# A Minibinder Against a Bacterial Carboxy-Lyase

A cysteine sits at the heart of this binding site, where a helix gives way to a loop. It belongs to our target, bacterial 3-octaprenyl-4-hydroxybenzoate carboxy-lyase. All structures and outcomes here are computed, not measured.

The target sequence: MRKILVGISGASSCELGFLLLKHLKEKGQIYAIISKNAKISFAKENSLLENIDFLQHIKDKFELDHVNFLDNEDISQNVASGSFGIDTTFITPCSINTLAKIACGIGDTLLTRAAGVALKEHKRLILGVREMPYSTLNLEQMSKLSNYGVIIAPPVMASYAKVDNLEKLYEFIVGKWLDIANIEHNLYQRWQNG

The starting minibinder, 85 residues long: HRERRRYRGDGDDEEIDRRVNRFFDAADDVMDNQLDRMDDEQAELLRDTFDLAFDGFVEENDIDDEEVFEEYREFRREFNREMNR

The predicted pose of the binder on its target:
Amino acid sequence: MRKILVGISGASSCELGFLLLKHLKEKGQIYAIISKNAKISFAKENSLLENIDFLQHIKDKFELDHVNFLDNEDISQNVASGSFGIDTTFITPCSINTLAKIACGIGDTLLTRAAGVALKEHKRLILGVREMPYSTLNLEQMSKLSNYGVIIAPPVMASYAKVDNLEKLYEFIVGKWLDIANIEHNLYQRWQNG
Amino acid sequence: HRERRRYRGDGDDEEIDRRVNRFFDAADDVMDNQLDRMDDEQAELLRDTFDLAFDGFVEENDIDDEEVFEEYREFRREFNREMNR
Repeated sequence: MRKILVGISGASSCELGFLLLKHLKEKGQIYAIISKNAKISFAKENSLLENIDFLQHIKDKFELDHVNFLDNEDISQNVASGSFGIDTTFITPCSINTLAKIACGIGDTLLTRAAGVALKEHKRLILGVREMPYSTLNLEQMSKLSNYGVIIAPPVMASYAKVDNLEKLYEFIVGKWLDIANIEHNLYQRWQNG
Repeated sequence: HRERRRYRGDGDDEEIDRRVNRFFDAADDVMDNQLDRMDDEQAELLRDTFDLAFDGFVEENDIDDEEVFEEYREFRREFNREMNR
């Protein structure tokens, strides 16, 4: 059974990461790490009360009982070991700060350590780098990582998939990420070309 | 190699102290093990990347302790010395 890690970083659109986790149900052993900024941003964007149990709220809203949530500050966790055998690591969305840490090799949190393990072990690492515009530095970092086999997969819009609302747009983006990892899904209609 | 003084804030937030020390330990490890193998263009990219990574670290952890910023300035001075050696 394949082991899949999803990191959620950044200041906006963290729903994409939770939606990806929802559609990984029964696709393997699923682990997740949420950055501090992602938690704060989601709470603000959804007007959550300060006393709410964030993790339980997310689990209920996105049906994530299948997900093993790990603490980003606990660098002793097994996902930081190559022998644990993470097949695929998504960081979706990926903030430009997380991109920078990965590009320079700083493993100061569980998520950035796990990304470093994926690079060292030549395992699939997919970065949904969310930023507009990209700086020259961001682009150079992405180019460097792409040369190491990292898949740079920003959450971009496409209208040819009959997307007519925000939910379908998110499903299209998540479906593209699943395609990159060779995971079956029905989130959007594919081109019928023979 | 060099030895970096362990950061210890004036408050009682041991979690922040630990995160700061982990950041600088990781940054030092990168400088010590990778910089000697880089040309000038690669080293400049790494330096600029450290600046961005530090800025993100500070923002995410609400760092306002001047000692942390001084520690980063010392790291940058050391980086520049090693880059020019």

That cysteine, C104, forms a nonpolar patch with the target's A100 and I106, covered by the binder's first two helices. Helix 1 also reaches target E73, while helix 2 runs from target E140 to K36 and N37. This design is our first lead, and each candidate is built from the current lead and compared with it.

## Q34M, L52Y and F57Y

How do Q34M, L52Y and F57Y affect the thermodynamic favourability of binding? It is predicted to drop sharply.

In the lead, binder L52 rests against target A100 and L137, while Q34 and F57 only graze the target. Tyrosine may be too bulky at 52, but the candidate cannot be placed reliably, and any substitution could be responsible.

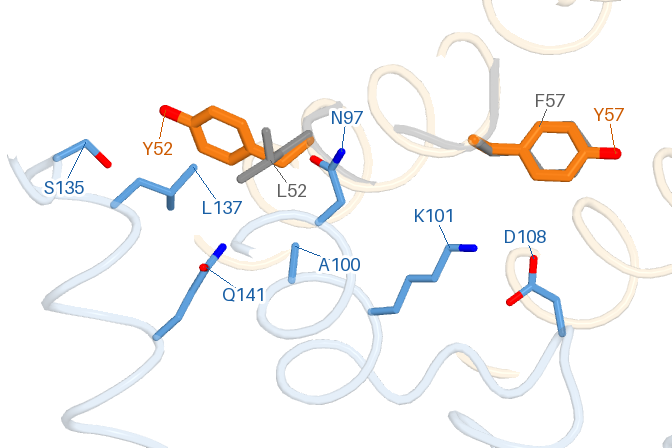
L52Y and F57Y overlaid on the lead's pose, with old side chains gray, new ones orange, and target residues including A100, D108 and L137 blue. Each close-up shows one of several predicted models, with close polar atoms joined by dashes; the discussion ignores those that don't recur across predictions.

## L45F

What happens to binding in the L45F candidate? It likely falls a long way.

Binder L45, on helix 2, lies against target E140. With phenylalanine there, no dependable binding arrangement emerges, so contacts cannot explain the loss. We keep the starting design.

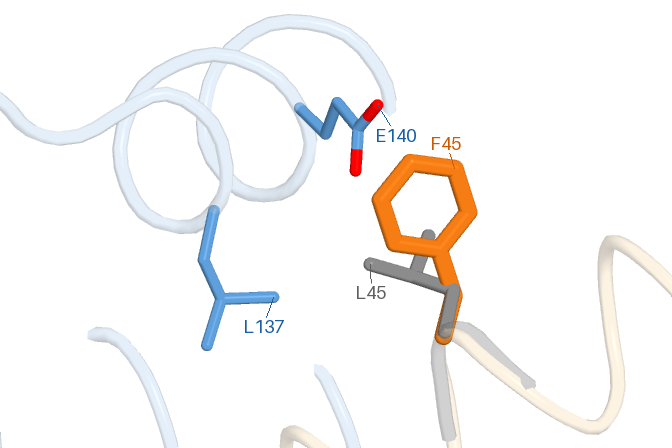
L45F overlaid on the lead's pose, beside target L137 and E140.

## R19E and E60A

Are R19E and E60A worth making? Probably not; binding is predicted to fall.

Binder R19 forms a salt bridge with target E73, and binder E60 hydrogen-bonds to the backbone of target K36 and N37. The candidate's placement is uncertain, but glutamate at 19 could repel E73, and alanine cannot make side-chain hydrogen bonds.

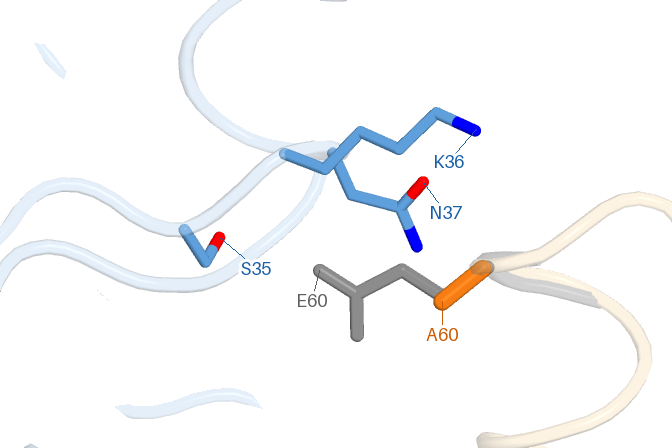
E60A overlaid on the lead's pose, near target S35, K36 and N37.

## D48P and V58I

Is binding better after D48P and V58I, or not? Far better, by prediction, and this becomes the current lead.

Both sit in helix 2. Proline at 48 leans on target L137 as aspartate did, and neither residue at 58 keeps steady contact with the target. The contacts do not explain the gain.

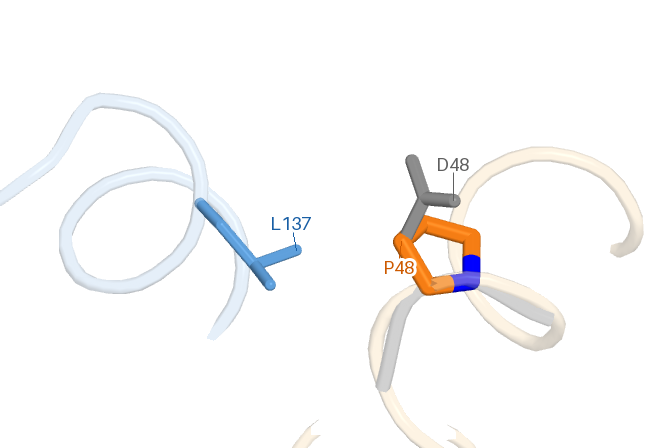
D48P beside target L137.

## T49Q and R76K

How would you characterise the impact of T49Q and R76K on the bound state? It is predicted to be greatly destabilised.

Binder T49 fits against target A100 and C104 and hydrogen-bonds to Q141. Glutamine leaves that patch, lying against target Q141 and bonding to K144, while binder L45 and E60 lose contacts too. Position 76, on helix 3, has no steady contact either way, so glutamine's extra length is the likelier problem.

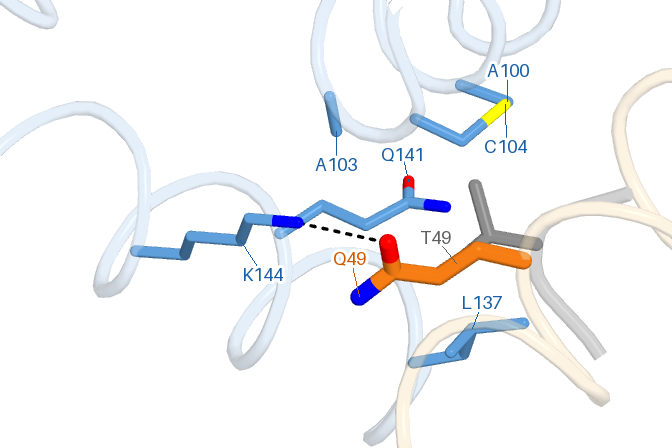
T49Q among target A100, C104, Q141 and K144.

## R19A, L45F and F50I

How does the favourability of binding respond to R19A, L45F and F50I? It is predicted to rise, and all three pass into the current lead.

Alanine at 19 gives up the salt bridge to target E73 but removes a positive charge near target K36. F45 adds target Q141 to leucine's contacts with E140 and K144. I50 keeps target C104 and loses I106. Binder R22 and T49 also settle against target E73 and Q141, respectively.

Recall that L45F alone fares badly. Its effect apparently depends on the surrounding sequence, perhaps on the smaller residue at 50.

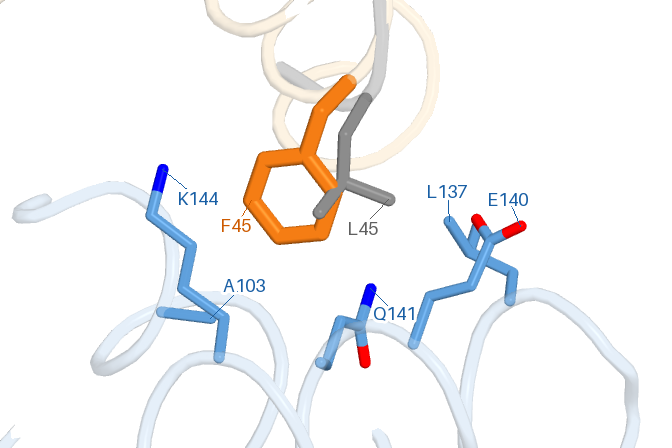
L45F beside target L137, E140, Q141 and K144.

## Q34W and F57Q

What happens to binding with Q34W and F57Q? It likely drops steeply.

Binder Q34 only brushes target C104, as F57 does target N97, K101 and D108, yet the candidate finds no convincing placement. Such light contacts explain little; tryptophan might crowd the interface, or F57 might support the binder's fold.

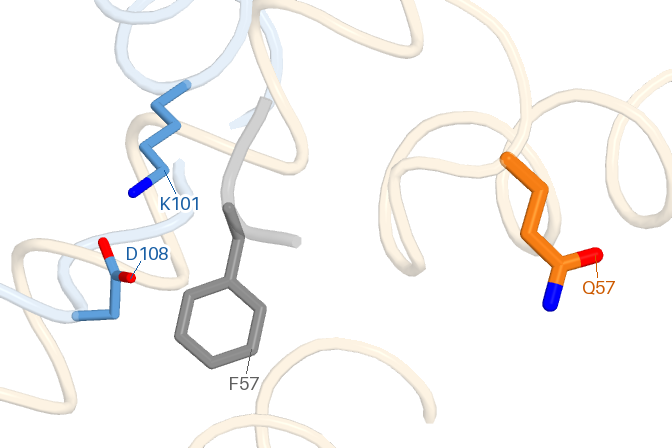
F57Q overlaid on the lead's pose, near target K101 and D108.

## F23H and A53Q

Would F23H and A53Q be worthwhile? Probably not; a large loss of binding is predicted.

Binder F23 covers target I106 and D108, and binder A53 tucks against target K101. The new contacts are uncertain, but histidine is more polar than phenylalanine, and glutamine may not fit in alanine's space.

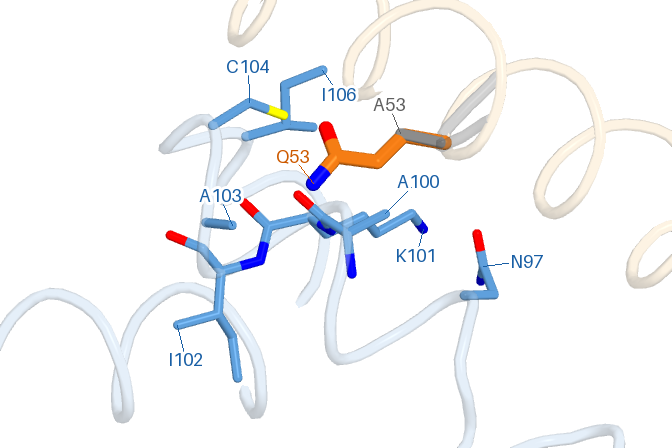
A53Q overlaid on the lead's pose, among target A100, K101, C104 and I106.

## E15L, F45I and A53I

Is binding better after E15L, F45I and A53I? No, it is predicted to be much worse.

Leucine removes binder E15's negative charge near target E73, which sounds helpful. But the ring against target E140, Q141 and K144 also goes, and a branched side chain replaces the alanine beside target K101. Without a trustworthy complex, lost packing and crowding remain guesses.

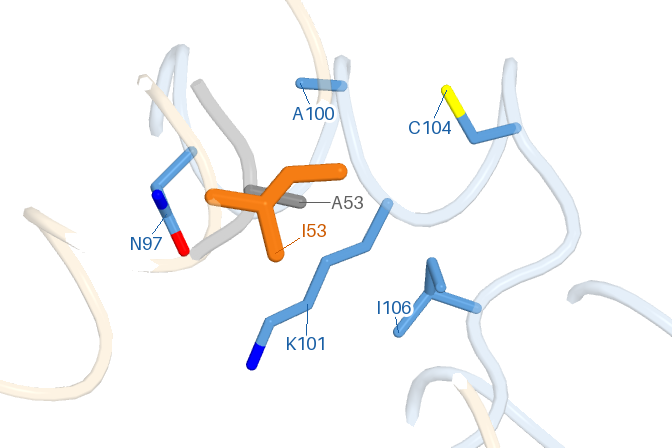
A53I among target N97, A100, K101, C104 and I106.

## F45Y and P48I

What do F45Y and P48I do to the bound state? They are expected to destabilise it severely.

Tyrosine adds a hydroxyl to the ring lying on target E140, Q141 and K144, and isoleucine adds bulk beside target L137. Either could disturb a close fit, though the new geometry is unresolved.

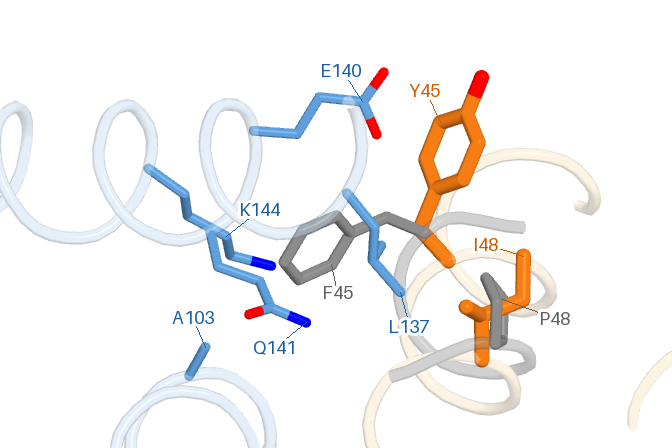
F45Y and P48I overlaid on the lead's pose, by target L137, E140, Q141 and K144.

## F23I and A26S

How is the favourability of binding affected by F23I and A26S? It goes far down in the prediction.

Both helix 1 residues lie on the target loop, F23 on I106 and D108, and A26 on those and G107. No reliable complex emerges. Isoleucine may cover the loop less well, and serine may bury an unpaired hydroxyl.

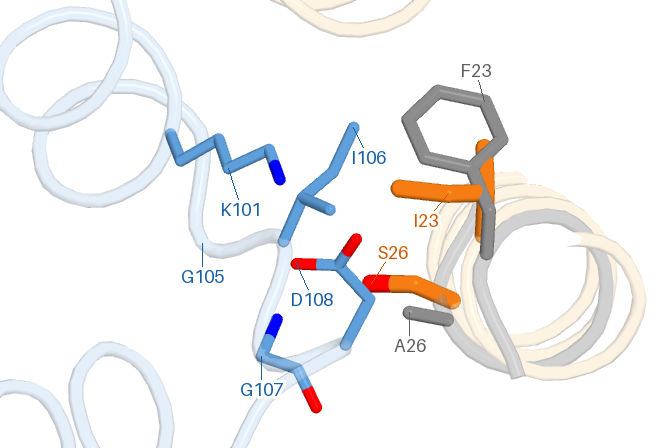
A26S and F23I overlaid on the lead's pose, against target I106, G107 and D108.

## R22H, E59N and E60L

What becomes of binding with R22H, E59N and E60L? It likely weakens greatly.

Binder R22 pairs with target E73 and bonds to the backbone of D108. Binder E59 bonds to target N37, and E60 to the target backbone at K36 and N37. The replacements plausibly weaken both polar anchors, although their positions are uncertain.

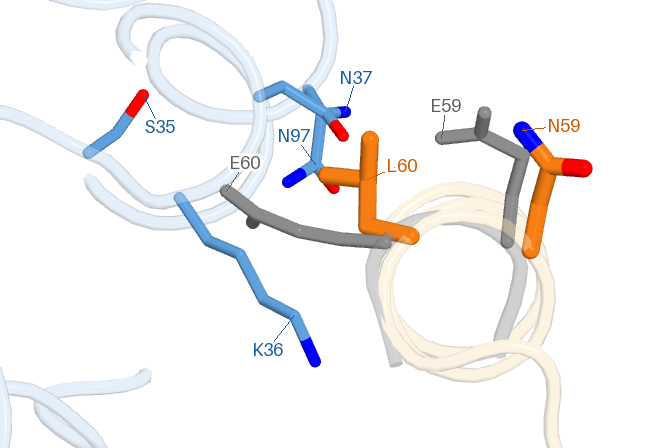
E60L and E59N overlaid on the lead's pose, near target K36 and N37.

## R22D and F45N

Suppose we make R22D and F45N: is it worth it? Probably not; predicted binding falls heavily.

Aspartate puts a negative charge where arginine paired with target E73, and asparagine lacks the broad face that covered target E140, Q141 and K144. Either might explain why this candidate has no clear way to sit.

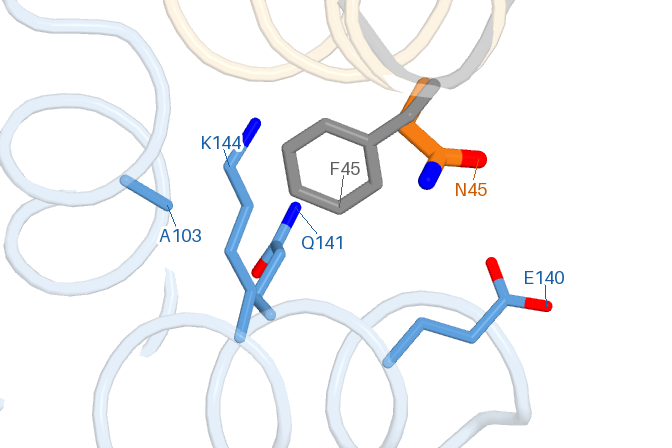
F45N overlaid on the lead's pose, beside target E140, Q141 and K144.

## A19K and L52Y

Do A19K and L52Y improve binding, or not? They do not; it is computed to be far worse.

Binder A19 grazes target E73, but lysine finds no steady partner. Position 52 leaves target A100 for M132, Y134 and V156 as the binder sits differently. Tyrosine may not fit the original site, though it is never tested alone.

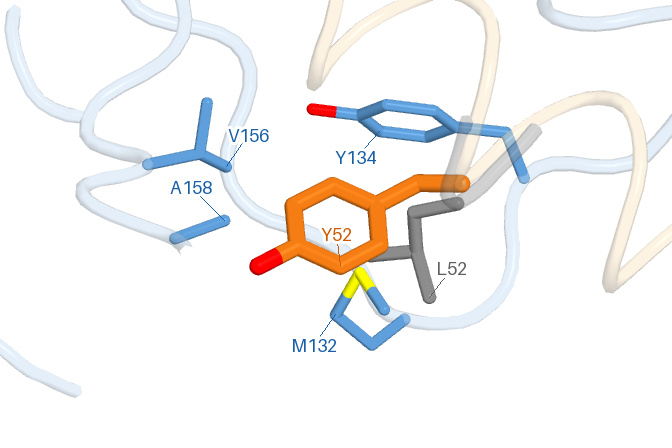
L52Y near target M132, Y134 and V156, with the old binder overlaid on the new pose.

## P48D

How would you describe the effect of P48D on the bound state? It is predicted to be stabilised, making this the current lead.

The restored aspartate touches target L137 as proline did, and binder R22 loses its packing against target E73 but keeps the salt bridge. Contacts do not explain the gain; removing a proline may steady helix 2. That hints that V58I drove the earlier improvement, although the surrounding sequence has since changed.

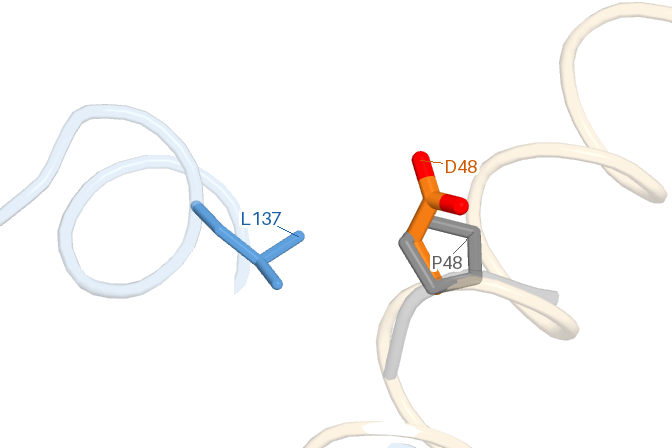
P48D beside target L137.

## R22K, L46M and T49S

How do R22K, L46M and T49S change the favourability of binding? It is predicted to go down.

Lysine at 22 bonds to the backbone of target E73, losing arginine's salt bridge and its contacts with target I75 and D108. M46 still meets target C104. S49 keeps C104 and the bond to target Q141 but no longer packs against A100 or Q141. Binder V30, Q34 and E60 also lose contacts, suggesting a looser interface despite conservative chemistry.

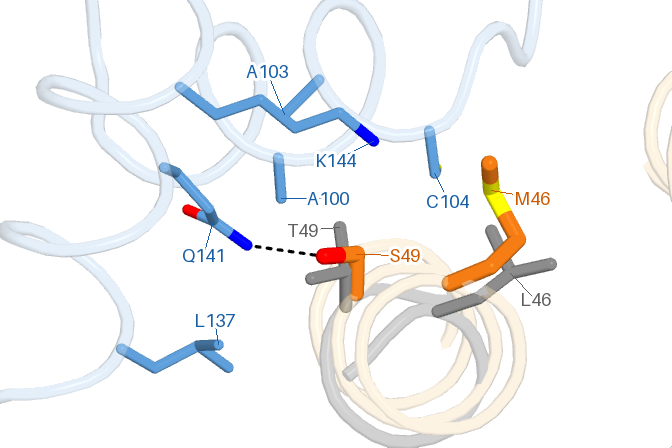
T49S and L46M among target A100, C104 and Q141.

## F23I and F45H

Is there anything to gain from F23I and F45H? Probably not; binding is predicted to fall sharply.

The lead's phenylalanines cover target I106 and D108 on one side, and L137, E140, Q141 and K144 on the other. Smaller or more polar replacements may cover them poorly, but the candidate's contacts cannot be assigned.

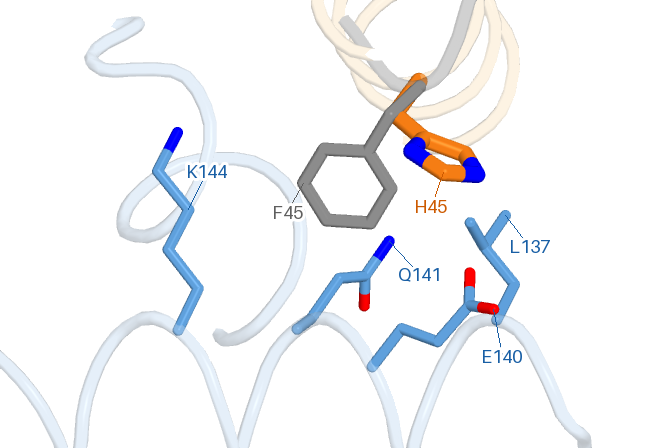
F45H overlaid on the lead's pose, beside target L137, E140, Q141 and K144.

## F23K and E60A

Is binding better with F23K and E60A? No, it is expected to be much worse.

Lysine brings charge to where F23 covered target I106 and D108, while alanine removes the carboxylate beside target K36 and N37. Both could contribute, though no credible arrangement shows how.

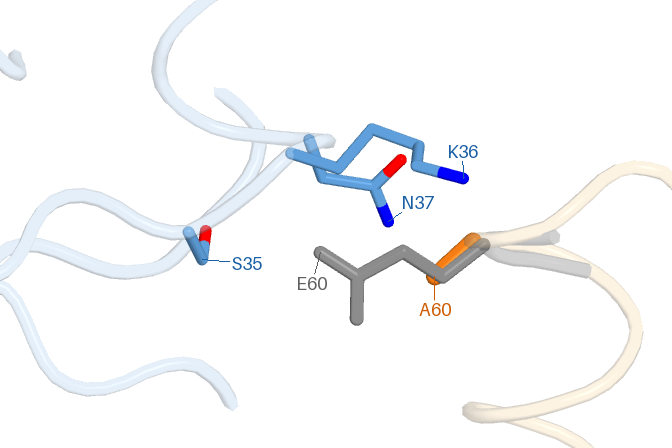
E60A overlaid on the lead's pose, by target S35, K36 and N37.

## What does this target want?

The best design is the P48D candidate, carrying R19A, L45F, F50I and V58I relative to the start. It is predicted to bind far better than the start, with a confidently modelled interface.

Its sequence: HRERRRYRGDGDDEEIDRAVNRFFDAADDVMDNQLDRMDDEQAEFLRDTIDLAFDGFIEENDIDDEEVFEEYREFRREFNREMNR

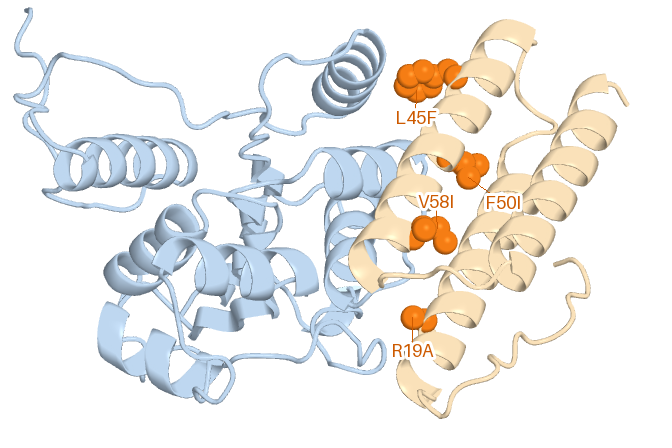
The final complex, with the target pale blue, the binder pale orange, and side chains differing from the start as orange spheres.

The predictions favour close, largely nonpolar cover over target A100, C104 and I106, supplied by binder F23, A26, V30, L46, I50 and L52. Threonine suits 49, combining packing with a hydrogen bond to target Q141, and small alanine suits 53. Phenylalanine at 45 spans target L137, E140, Q141 and K144, but is favoured only alongside other substitutions.

Around this core, they favour polar anchors: arginine at 22 for target E73 and the D108 backbone, and glutamate at 60 for the target backbone at K36 and N37, supported by binder E59 and N61.

They disfavour replacing either phenylalanine in the finished interface, enlarging 26, 49, 52 or 53, removing the anchors, and keeping proline at 48. Most of these substitutions come in groups, so the lessons about individual positions remain inferences.